Side-chain replacements in a minibinder against a Streptomyces ATP-grasp domain-containing protein

The site on this Streptomyces ATP-grasp domain-containing protein posed a mixed chemical problem. A binder had to pair with the backbone of an exposed β-strand while covering a surface where aliphatic side chains lay among arginine, histidine, threonine and glutamate, whose polar groups are costly to remove from water.

Target sequence: MQRPGDSRRLLLVGARAETAAKARAAGFRVWRLPDSASGHPADPAAEVRSLTHRHRIGRVLHTGDGRARLAALEDADATGLALTSARSVRRLTDPVALRRLLREDGRFAARSRETASADQAAEAVRETGLPAVVRHCGSPDGRTALLTEPGDLTEWRAATRDGDGPFLVEEFVEGPLFVVYALTVDGLHHMLAVTNRRSAGALVTEVCPAPVGNRQVAELRSAAGALLDLADFQCGLAHVTLVLGADGPRIVGSGTGTGRHGGELLRAAAGFDPETWLFRALAGERVTRPEPWRTATIAHRLPPRRSPAAVP

Starting binder, 66 residues: MKKKDKKKARKWLKKVVKYLKKGEGVKMVPKNEEDKKIYDQLFDMIHENETGDNFDELFEIFDKNN

In silico complex, binder last:
């Protein structure tokens, strides 16, 4: 029989040192499995079991961006210590799992096809029509290509190996793009902000709050909340990327955490640090959802595209 | 755009390009509604024009449109 865990003793999976410091500041004793892979234990589940037993850990929380250390979370999930399941995290962070979930639901899906080879992906692009998005699902970084001209497909195919697969081929959804940031505790989703994201070449800007009316904000929040419910997301930070078109919202991406720049943007617009508030809520404080009291913009650069021949 | 607003907008563009070349994000918080309008006009102009990784082209686009 395992010793009873202490709810103030927290294992953070995929966490940066800064994230752990915020948890300690909220009053937790914290152990962490970092988001960087500096070596793989032979049995990640045994490592989590050992840590949780040895240190009387009562709660395990995934706080990394994406799927880092997800295998380590799976054992804690099976024992009931995980505050949100590995399956829920995968549904938000794995683009294939996300698209399957959206297709099964039907309300917010863009058209997509899973393909096994670069030739099958190229054929799927021809059938889908341009513009199209191709995701390299075998790539650790989830690399994507936006194909807008017939020559782009030719260049993409020439630069792509089957080993980069499987490939997810999607329609490109036209319209303004938004991000909804959420904080979830005990399955209750607190929509922190709706932002507008725009790009021109490699330049991306994201503005908080999004310059849209209350009706559009409510629609975006509702769609994001619906995804979090579908994924059974119980605890943590999440973000949902949507395009708002003539036929309503389409969900084109999601993740856990705030992404690379979302935390800084929310702090600038609302004086609100999402990670700090997550741990304060876990410590029993009522979530106070600050309204943005000023407009903030962050401008940043998309990672350089792979070869110009593959992505224009 | 007024002459003083063009000068302010160009100064902000220099800051944006500086941070983008370093691979960093840059945070811009307008002090008031007048500055917000200038920021919006700047970013609208940038987003209405296609640019690649050559961020120095943004100055040419800005100077052409102002």
């Amino acid at each position: 029989m395992q010793r009873p865990g202490d709810s103030r003793r927290l294992l953070l999976v995929g966490a940066r040192a800064e994230t752990a410091a915020k948890a300690r500041a909220a009053g937790f004793r914290v152990w962490r499995l970092p988001d960087s892979a500096s070596g793989h234990p032979a049995d990640p589940a045994a490592e989590v079991r050992s840590l949780t037993h040895r240190h009387r850990i009562g709660r395990v929380l995934h706080t990394g961006d994406g799927r880092a250390r997800l295998a380590a979370l799976e054992d804690a999930d099976a024992t009931g210590l995980a505050l949100t399941s590995a399956r829920s995290v995968r549904r938000l962070t794995d683009p294939v799992a996300l698209r399957r979930l959206l297709r099964e639901d039907g309300r917010f899906a863009a058209r997509s096809r899973e393909t096994a080879s670069a030739d099958q992906a190229a054929e799927a692009v021809r059938e889908t029509g341009l513009p199209a998005v191709v995701r390299h699902c075998g790539s650790p970084d989830g690399r994507t290509a936006l194909l807008t001209e017939p020559g782009d497909l030719t260049e993409w195919r020439a630069a792509t190996r089957d080993g980069d697969g499987p490939f997810l081929v999607e329609e490109f959804v036209e319209g303004p793009l938004f991000v909804v940031y959420a904080l979830t505790v005990d399955g209750l989703h607190h929509m922190l902000a709706v932002t507008n994201r725009r790009s021109a070449g490699a330049l991306v800007t994201e503005v908080c709050p999004a310059p849209v009316g209350n009706r559009q904000v409510a629609e975006l929040r509702s769609a994001a909340g619906a995804l979090l419910d579908l994924a059974d997301f119980q605890c943590g930070l999440a973000h949902v990327t949507l395009v708002l078109g003539a036929d309503g919202p389409r969900i084109v991406g999601s993740g856990t955490g705030t992404g690379r720049h979302g935390g800084e943007l929310l702090r600038a617009a609302a004086g609100f640090d999402p990670e700090t508030w997550l741990f304060r809520a876990l410590a029993g404080e009522r979530v106070t959802r600050p309204e943005p009291w000023r407009t903030a913009t962050i401008a940043h650069r998309l990672p350089p595209r792979r070869s110009p021949a593959a992505v224009p | 755009m007024k002459k003083k607003d063009k000068k302010k907008a160009r100064k902000w563009l220099k800051k944006v390009v500086k941070y983008l070349k370093k691979g960093e994000g840059v945070k811009m918080v307008p002090k008031n509604e007048e500055d917000k309008k200038i920021y919006d006009q700047l970013f609208d102009m940038i987003h209405e024009n296609e640019t690649g990784d050559n961020f120095d082209e943004l100055f040419e686009i800005f100077d052409k449109n102002n």

All structures and outcomes described here were computed, and none was checked by experiment.

In the starting design, the first running best, binder Val26 and Met28 lay in a short strand and formed backbone hydrogen bonds with target Ala299 and Thr297. Three binder helices supplied further contacts.

(1) Binder Phe55 to Gln was predicted to leave binding about the same. In the third helix, the phenyl ring had rested against target Arg301, whereas the glutamine only grazed it. That ring contact therefore seemed dispensable when a neutral polar group took its place. The starting design remained the running best.

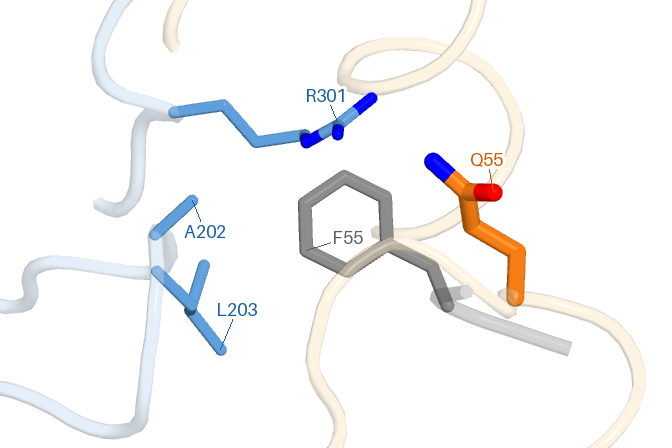
Binder Phe55 to Gln, with the old side chain in gray, the new one in orange, and target Ala202, Leu203 and Arg301 in blue. Only one of the repeated predictions is pictured each time, with dashes for its possible hydrogen bonds; the description keeps to bonds found in a majority of the models.

(2) Binder His47 to Asp was predicted to impair binding. From the second helix, the histidine had packed against target Arg198, Ser199 and Thr205 and hydrogen-bonded to Thr205. The candidate could not be placed reliably on the target, so its contacts were unknown, but a short carboxylate was plausibly a poor substitute for the ring's packing surface. His47 was kept.

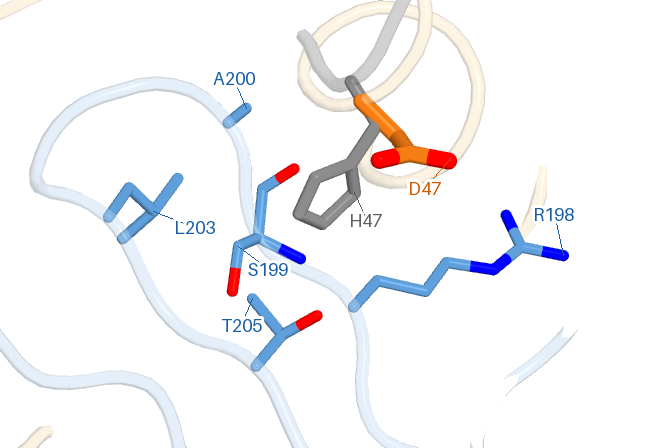
Binder His47 to Asp, with target Arg198, Ser199, Ala200, Leu203 and Thr205.

(3) Binder Leu20 to Phe and Asp53 to Glu, made together, were expected to have little effect. Leu20, in the first helix, had lain against target Leu203, His300 and Arg301; phenylalanine kept these partners and added Ala299. Loop residue 53 lost its marginal contact with target Ala202 and Arg301, while the backbone of binder Gly52 gained a hydrogen bond to Arg301. Position 20 appeared to have room for a larger hydrophobic group, but neither replacement was retained.

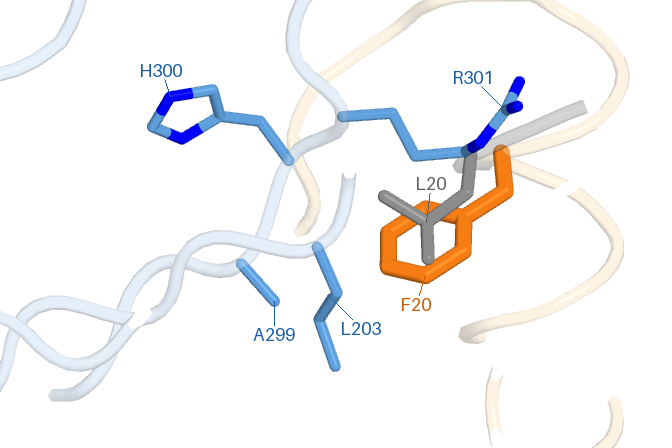
Binder Leu20 to Phe, with target Leu203, Ala299, His300 and Arg301.

(4) With binder Val26 to Ile, predicted binding was essentially unchanged. Both β-branched residues packed against target Ala299 and made the same backbone hydrogen bond with it. The extra carbon found no new partner, and valine stayed.

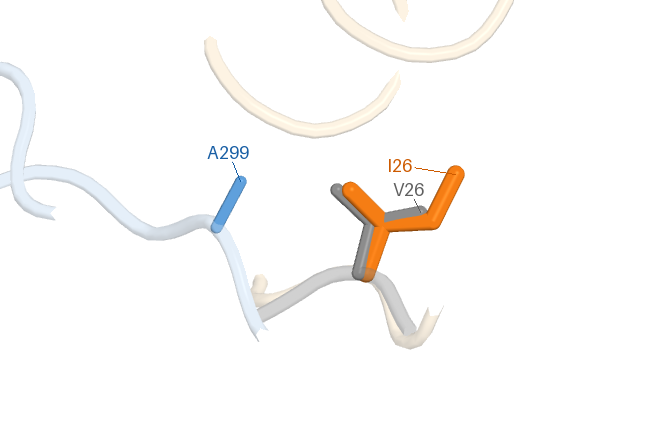
Binder Val26 to Ile, beside target Ala299.

(5) Binder Glu24 to Leu was expected neither to help nor to hurt. This loop residue only brushed target Ala299 and His300 in either form, so the leucine probably buried too little surface to matter. It was not adopted.

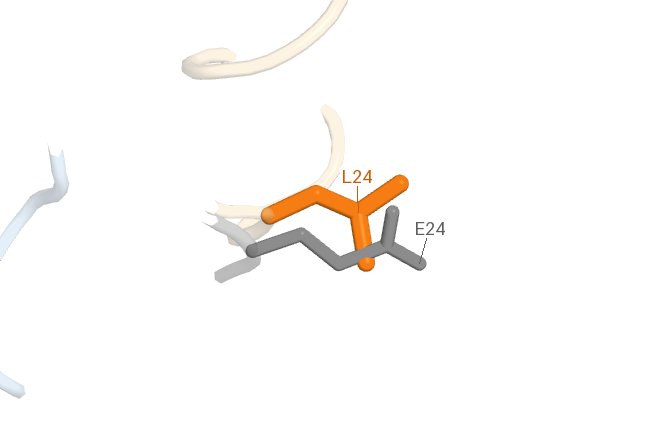
Binder Glu24 to Leu, with no target residue near enough to be drawn.

(6) Binder Gly25 to Tyr was predicted to improve binding greatly. Lacking a side chain, the glycine in the loop before the strand had scarcely reached the target. Tyrosine packed against target His261, Glu264, Ile298 and His300, and binder Lys27 gained contact with Ile298 as well. The ring apparently filled vacant space between the target's helix and strand, where histidines and an aliphatic side chain could suit an aromatic group. This candidate became the running best.

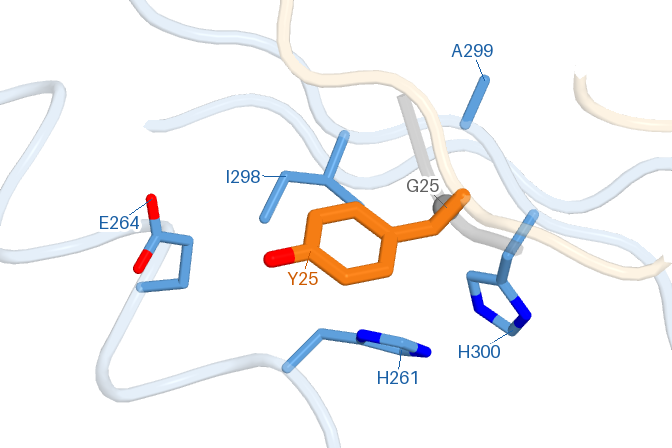
Binder Gly25 to Tyr, with target His261, Glu264, Ile298, Ala299 and His300.

(7) The candidate carrying binder Asp44 to Leu was expected to be a weaker binder than the new running best. The aspartate, in the second helix, had formed a salt bridge with target Arg198, which leucine hardly contacted. Loss of the charge pair was the likely cause, and Asp44 was kept.

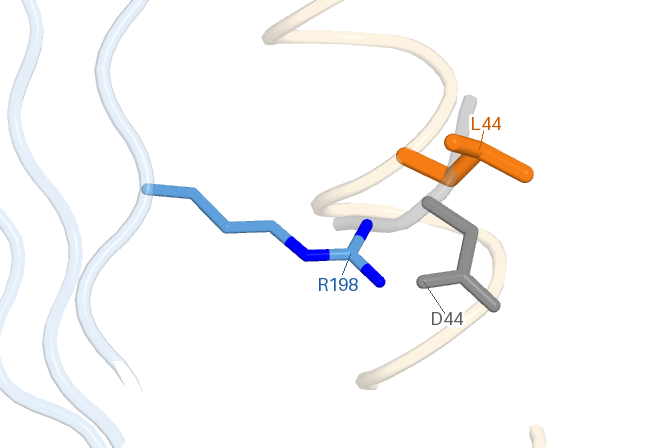
Binder Asp44 to Leu, beside target Arg198.

(8) Binder His47 to Phe made no appreciable difference to predicted binding. Phenylalanine gave up the hydrogen bond to target Thr205 but preserved the packing against Arg198, Ser199 and Thr205, extending it to Ala200 and Leu203. Broader nonpolar contact may have offset the lost bond, or the bond may have mattered little. Histidine remained in place.

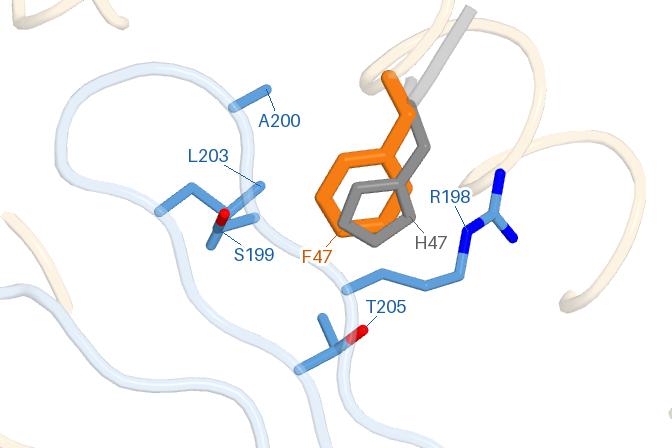
Binder His47 to Phe, with target Arg198, Ser199, Ala200, Leu203 and Thr205.

(9) Binder Phe55 to Glu was predicted to diminish binding. The glutamate traded ring packing for a salt bridge with target Arg301, and binder Gly52 and Asp53 gained hydrogen bonds to Arg301 and the Ala202 backbone, respectively. Binder Leu20, however, lost its packing against Arg301. Since glutamine had been tolerated, the charge was a likelier culprit than the missing ring, perhaps through the cost of shedding water or by drawing the arginine away from Leu20. Phe55 was retained.

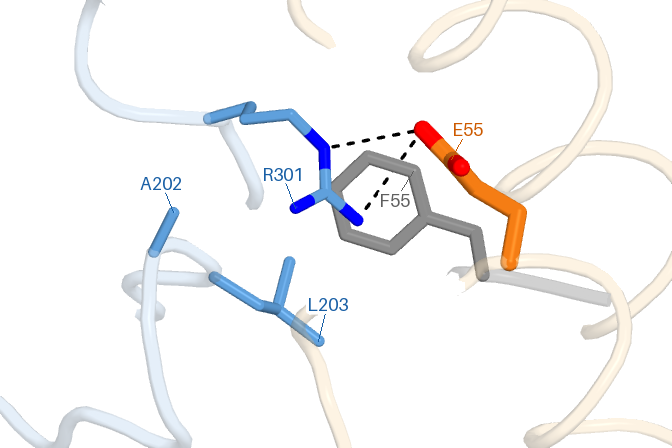
Binder Phe55 to Glu, with target Ala202, Leu203 and Arg301.

(10) With binder Leu20 to Gly, the design was predicted to bind far more weakly. Packing against target Leu203, His300 and Arg301 dwindled to a faint contact with Arg301. Binder Val16 gained contacts with target Leu203 and Ala299, evidently without compensating. Together with the apparent tolerance of phenylalanine, this suggested a need for hydrophobic bulk, and Leu20 stayed.

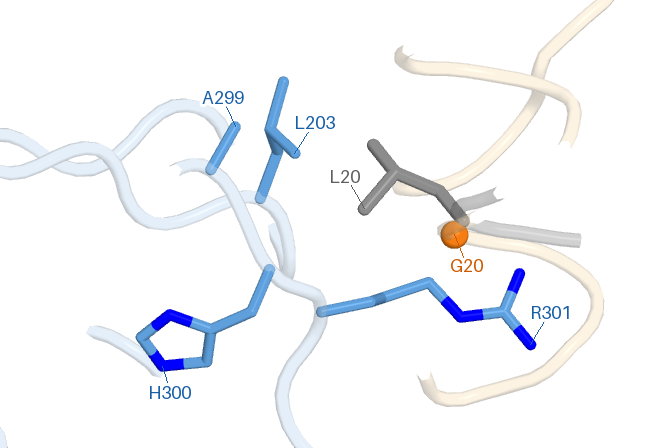
Binder Leu20 to Gly, with target Leu203, Ala299, His300 and Arg301.

(11) Binder Lys27 to Ile and Met28 to Phe were together predicted to boost binding. Isoleucine kept the lysine's packing against target Glu264, Ala268 and Ile298, although a salt bridge to Glu264 was lost. Residue 28 maintained its backbone hydrogen bond with target Thr297. No new contact explained the gain; both incoming residues favor β-structure and may have steadied the strand, but their contributions could not be separated. Both were carried into the running best.

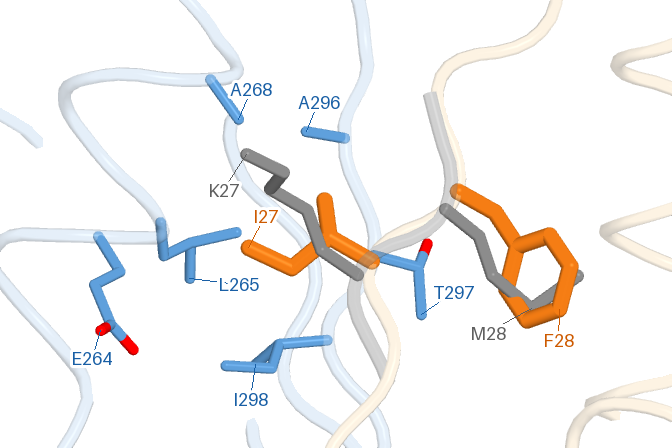
Binder Lys27 to Ile and Met28 to Phe, with target Glu264, Leu265, Ala268, Ala296, Thr297 and Ile298.

(12) Binder Tyr25 to Val, combined with Lys36 to Phe, was expected to hurt severely. Valine still touched target His261 and Ile298 but no longer reached Glu264 or His300, while residue 36, in the second helix, met target Thr295 as before. Binder Ile27 and Phe55 also lost contact with target Ala268 and Ala202, respectively. Given candidate 6, removal of the tyrosine ring was the more probable cause, although a cost from Phe36 could not be excluded. Neither replacement was kept.

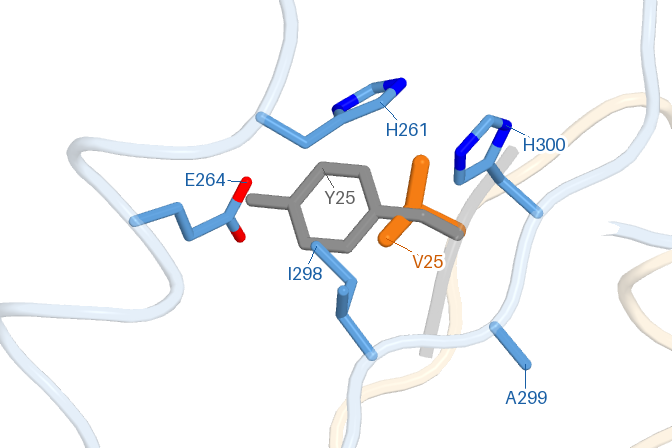
Binder Tyr25 to Val, with target His261, Glu264, Ile298, Ala299 and His300.

(13) Binder His47 to Gln was predicted to impair binding. In the model of the running best, histidine packed only against target Arg198; glutamine also reached Ser199 and Ala200 and hydrogen-bonded to the Ser199 backbone. These contacts did not account for the outcome. Across the variants at this position, a preference for a flat ring was the simplest inference, and His47 was retained.

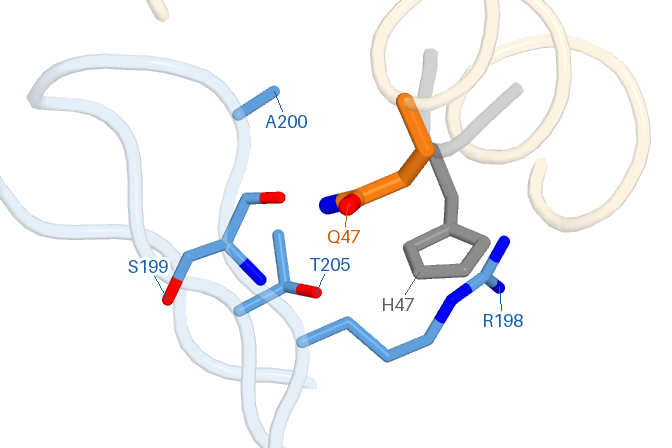
Binder His47 to Gln, with target Arg198, Ser199, Ala200 and Thr205.

(14) Binder Asn32 to Asp and Phe59 to Leu left predicted binding much as it was. Neither position, one in a loop and the other in the third helix, touched the target consistently before or after. Binder Phe55 lost contact with target Ala202 at no evident cost. The running best was unchanged.

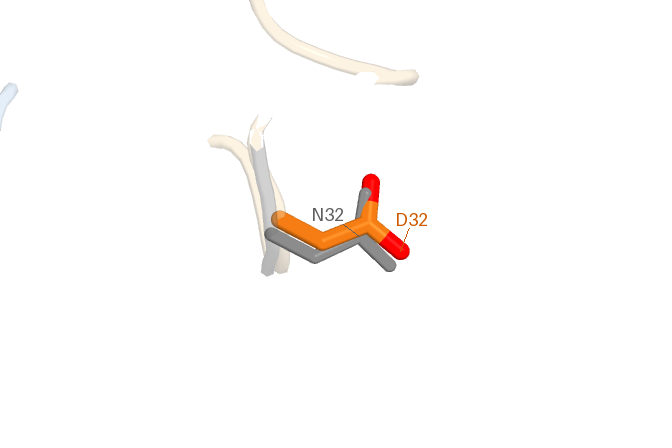
Binder Asn32 to Asp, with no target residue close enough to appear.

(15) Binder Phe43 to Tyr was expected to yield a weaker binder. Both rings packed from the second helix against target Thr205 and Thr297, so the contacts offered no explanation. Possibly the added hydroxyl was crowded, or was buried without a hydrogen-bonding partner. Phe43 stayed.

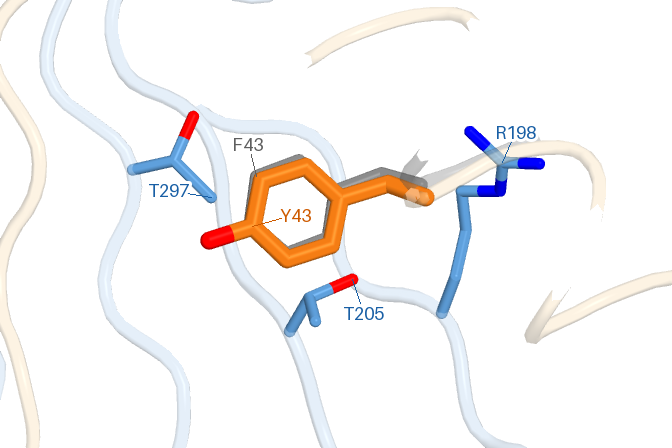
Binder Phe43 to Tyr, with target Arg198, Thr205 and Thr297.

(16) Binder Glu24 to Asp was predicted to be neutral for binding. Like glutamate and leucine before it, the shorter acid made only glancing contact with target Ala299 and His300, as befitted a peripheral position. It was not carried forward.

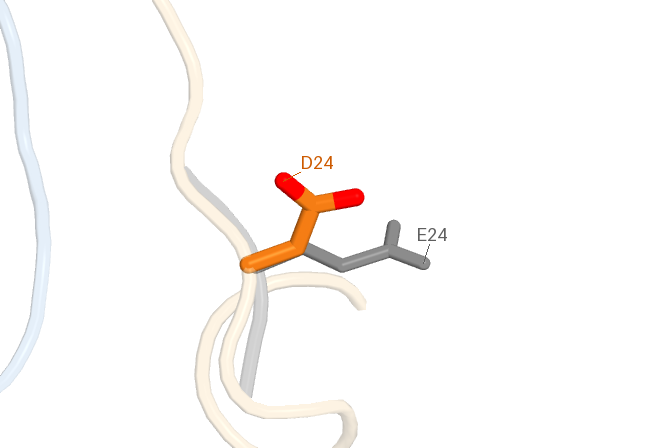
Binder Glu24 to Asp, with no target residue within drawing distance.

(17) With binder Glu50 to Phe, the design was predicted to bind more tightly. The glutamate, in the loop after the second helix, had made no lasting contact with the target. Phenylalanine settled against target Ala200 and Leu203, and binder Gly52 gained a backbone-to-backbone hydrogen bond with target Ala202. The ring probably covered a nonpolar patch and helped hold the two loops together. This candidate became the running best.

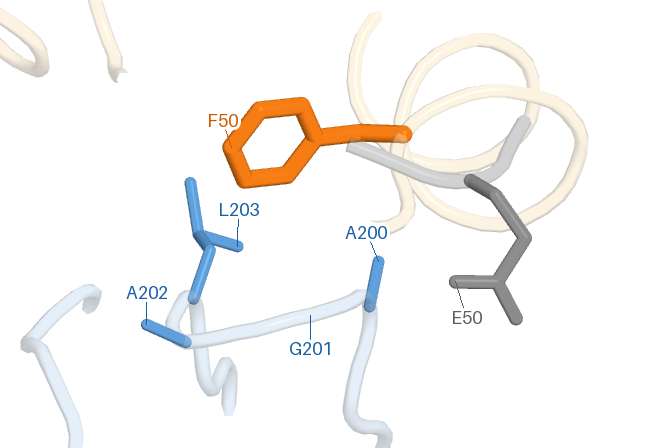
Binder Glu50 to Phe, with target Ala200, Gly201, Ala202 and Leu203.

The best design overall was candidate 17, which combined Gly25 to Tyr, Lys27 to Ile, Met28 to Phe and Glu50 to Phe. Its interface was modelled with confidence, and it was predicted to bind far more tightly than the starting design.

Final binder sequence: MKKKDKKKARKWLKKVVKYLKKGEYVIFVPKNEEDKKIYDQLFDMIHENFTGDNFDELFEIFDKNN

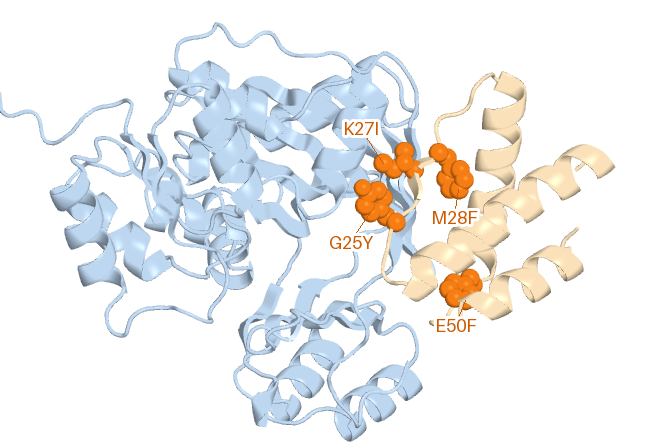
The whole final complex, with the target in pale blue, the binder in pale orange, and side chains that differ from the start as orange spheres.

For this target, the predictions favored a binder strand paired through residues 26 and 28 with target Ala299 and Thr297, with Ile27 and Phe28 preferred as a pair. The largest effects pointed to tyrosine at binder position 25, among target His261, Glu264, Ile298 and His300, and a bulky hydrophobic residue at position 20, against target Leu203, His300 and Arg301. In and after the binder's second helix, the predictions favored phenylalanine at 43, aspartate at 44 facing target Arg198, histidine or phenylalanine at 47, and phenylalanine at 50 over target Ala200 and Leu203. They disfavored small side chains at binder positions 20 and 25, tyrosine at 43, leucine at 44, aspartate or glutamine at 47, and glutamate at 55. Covering the target with well-fitting rings and nonpolar side chains was a better guide to predicted binding than adding salt bridges or hydrogen bonds alone.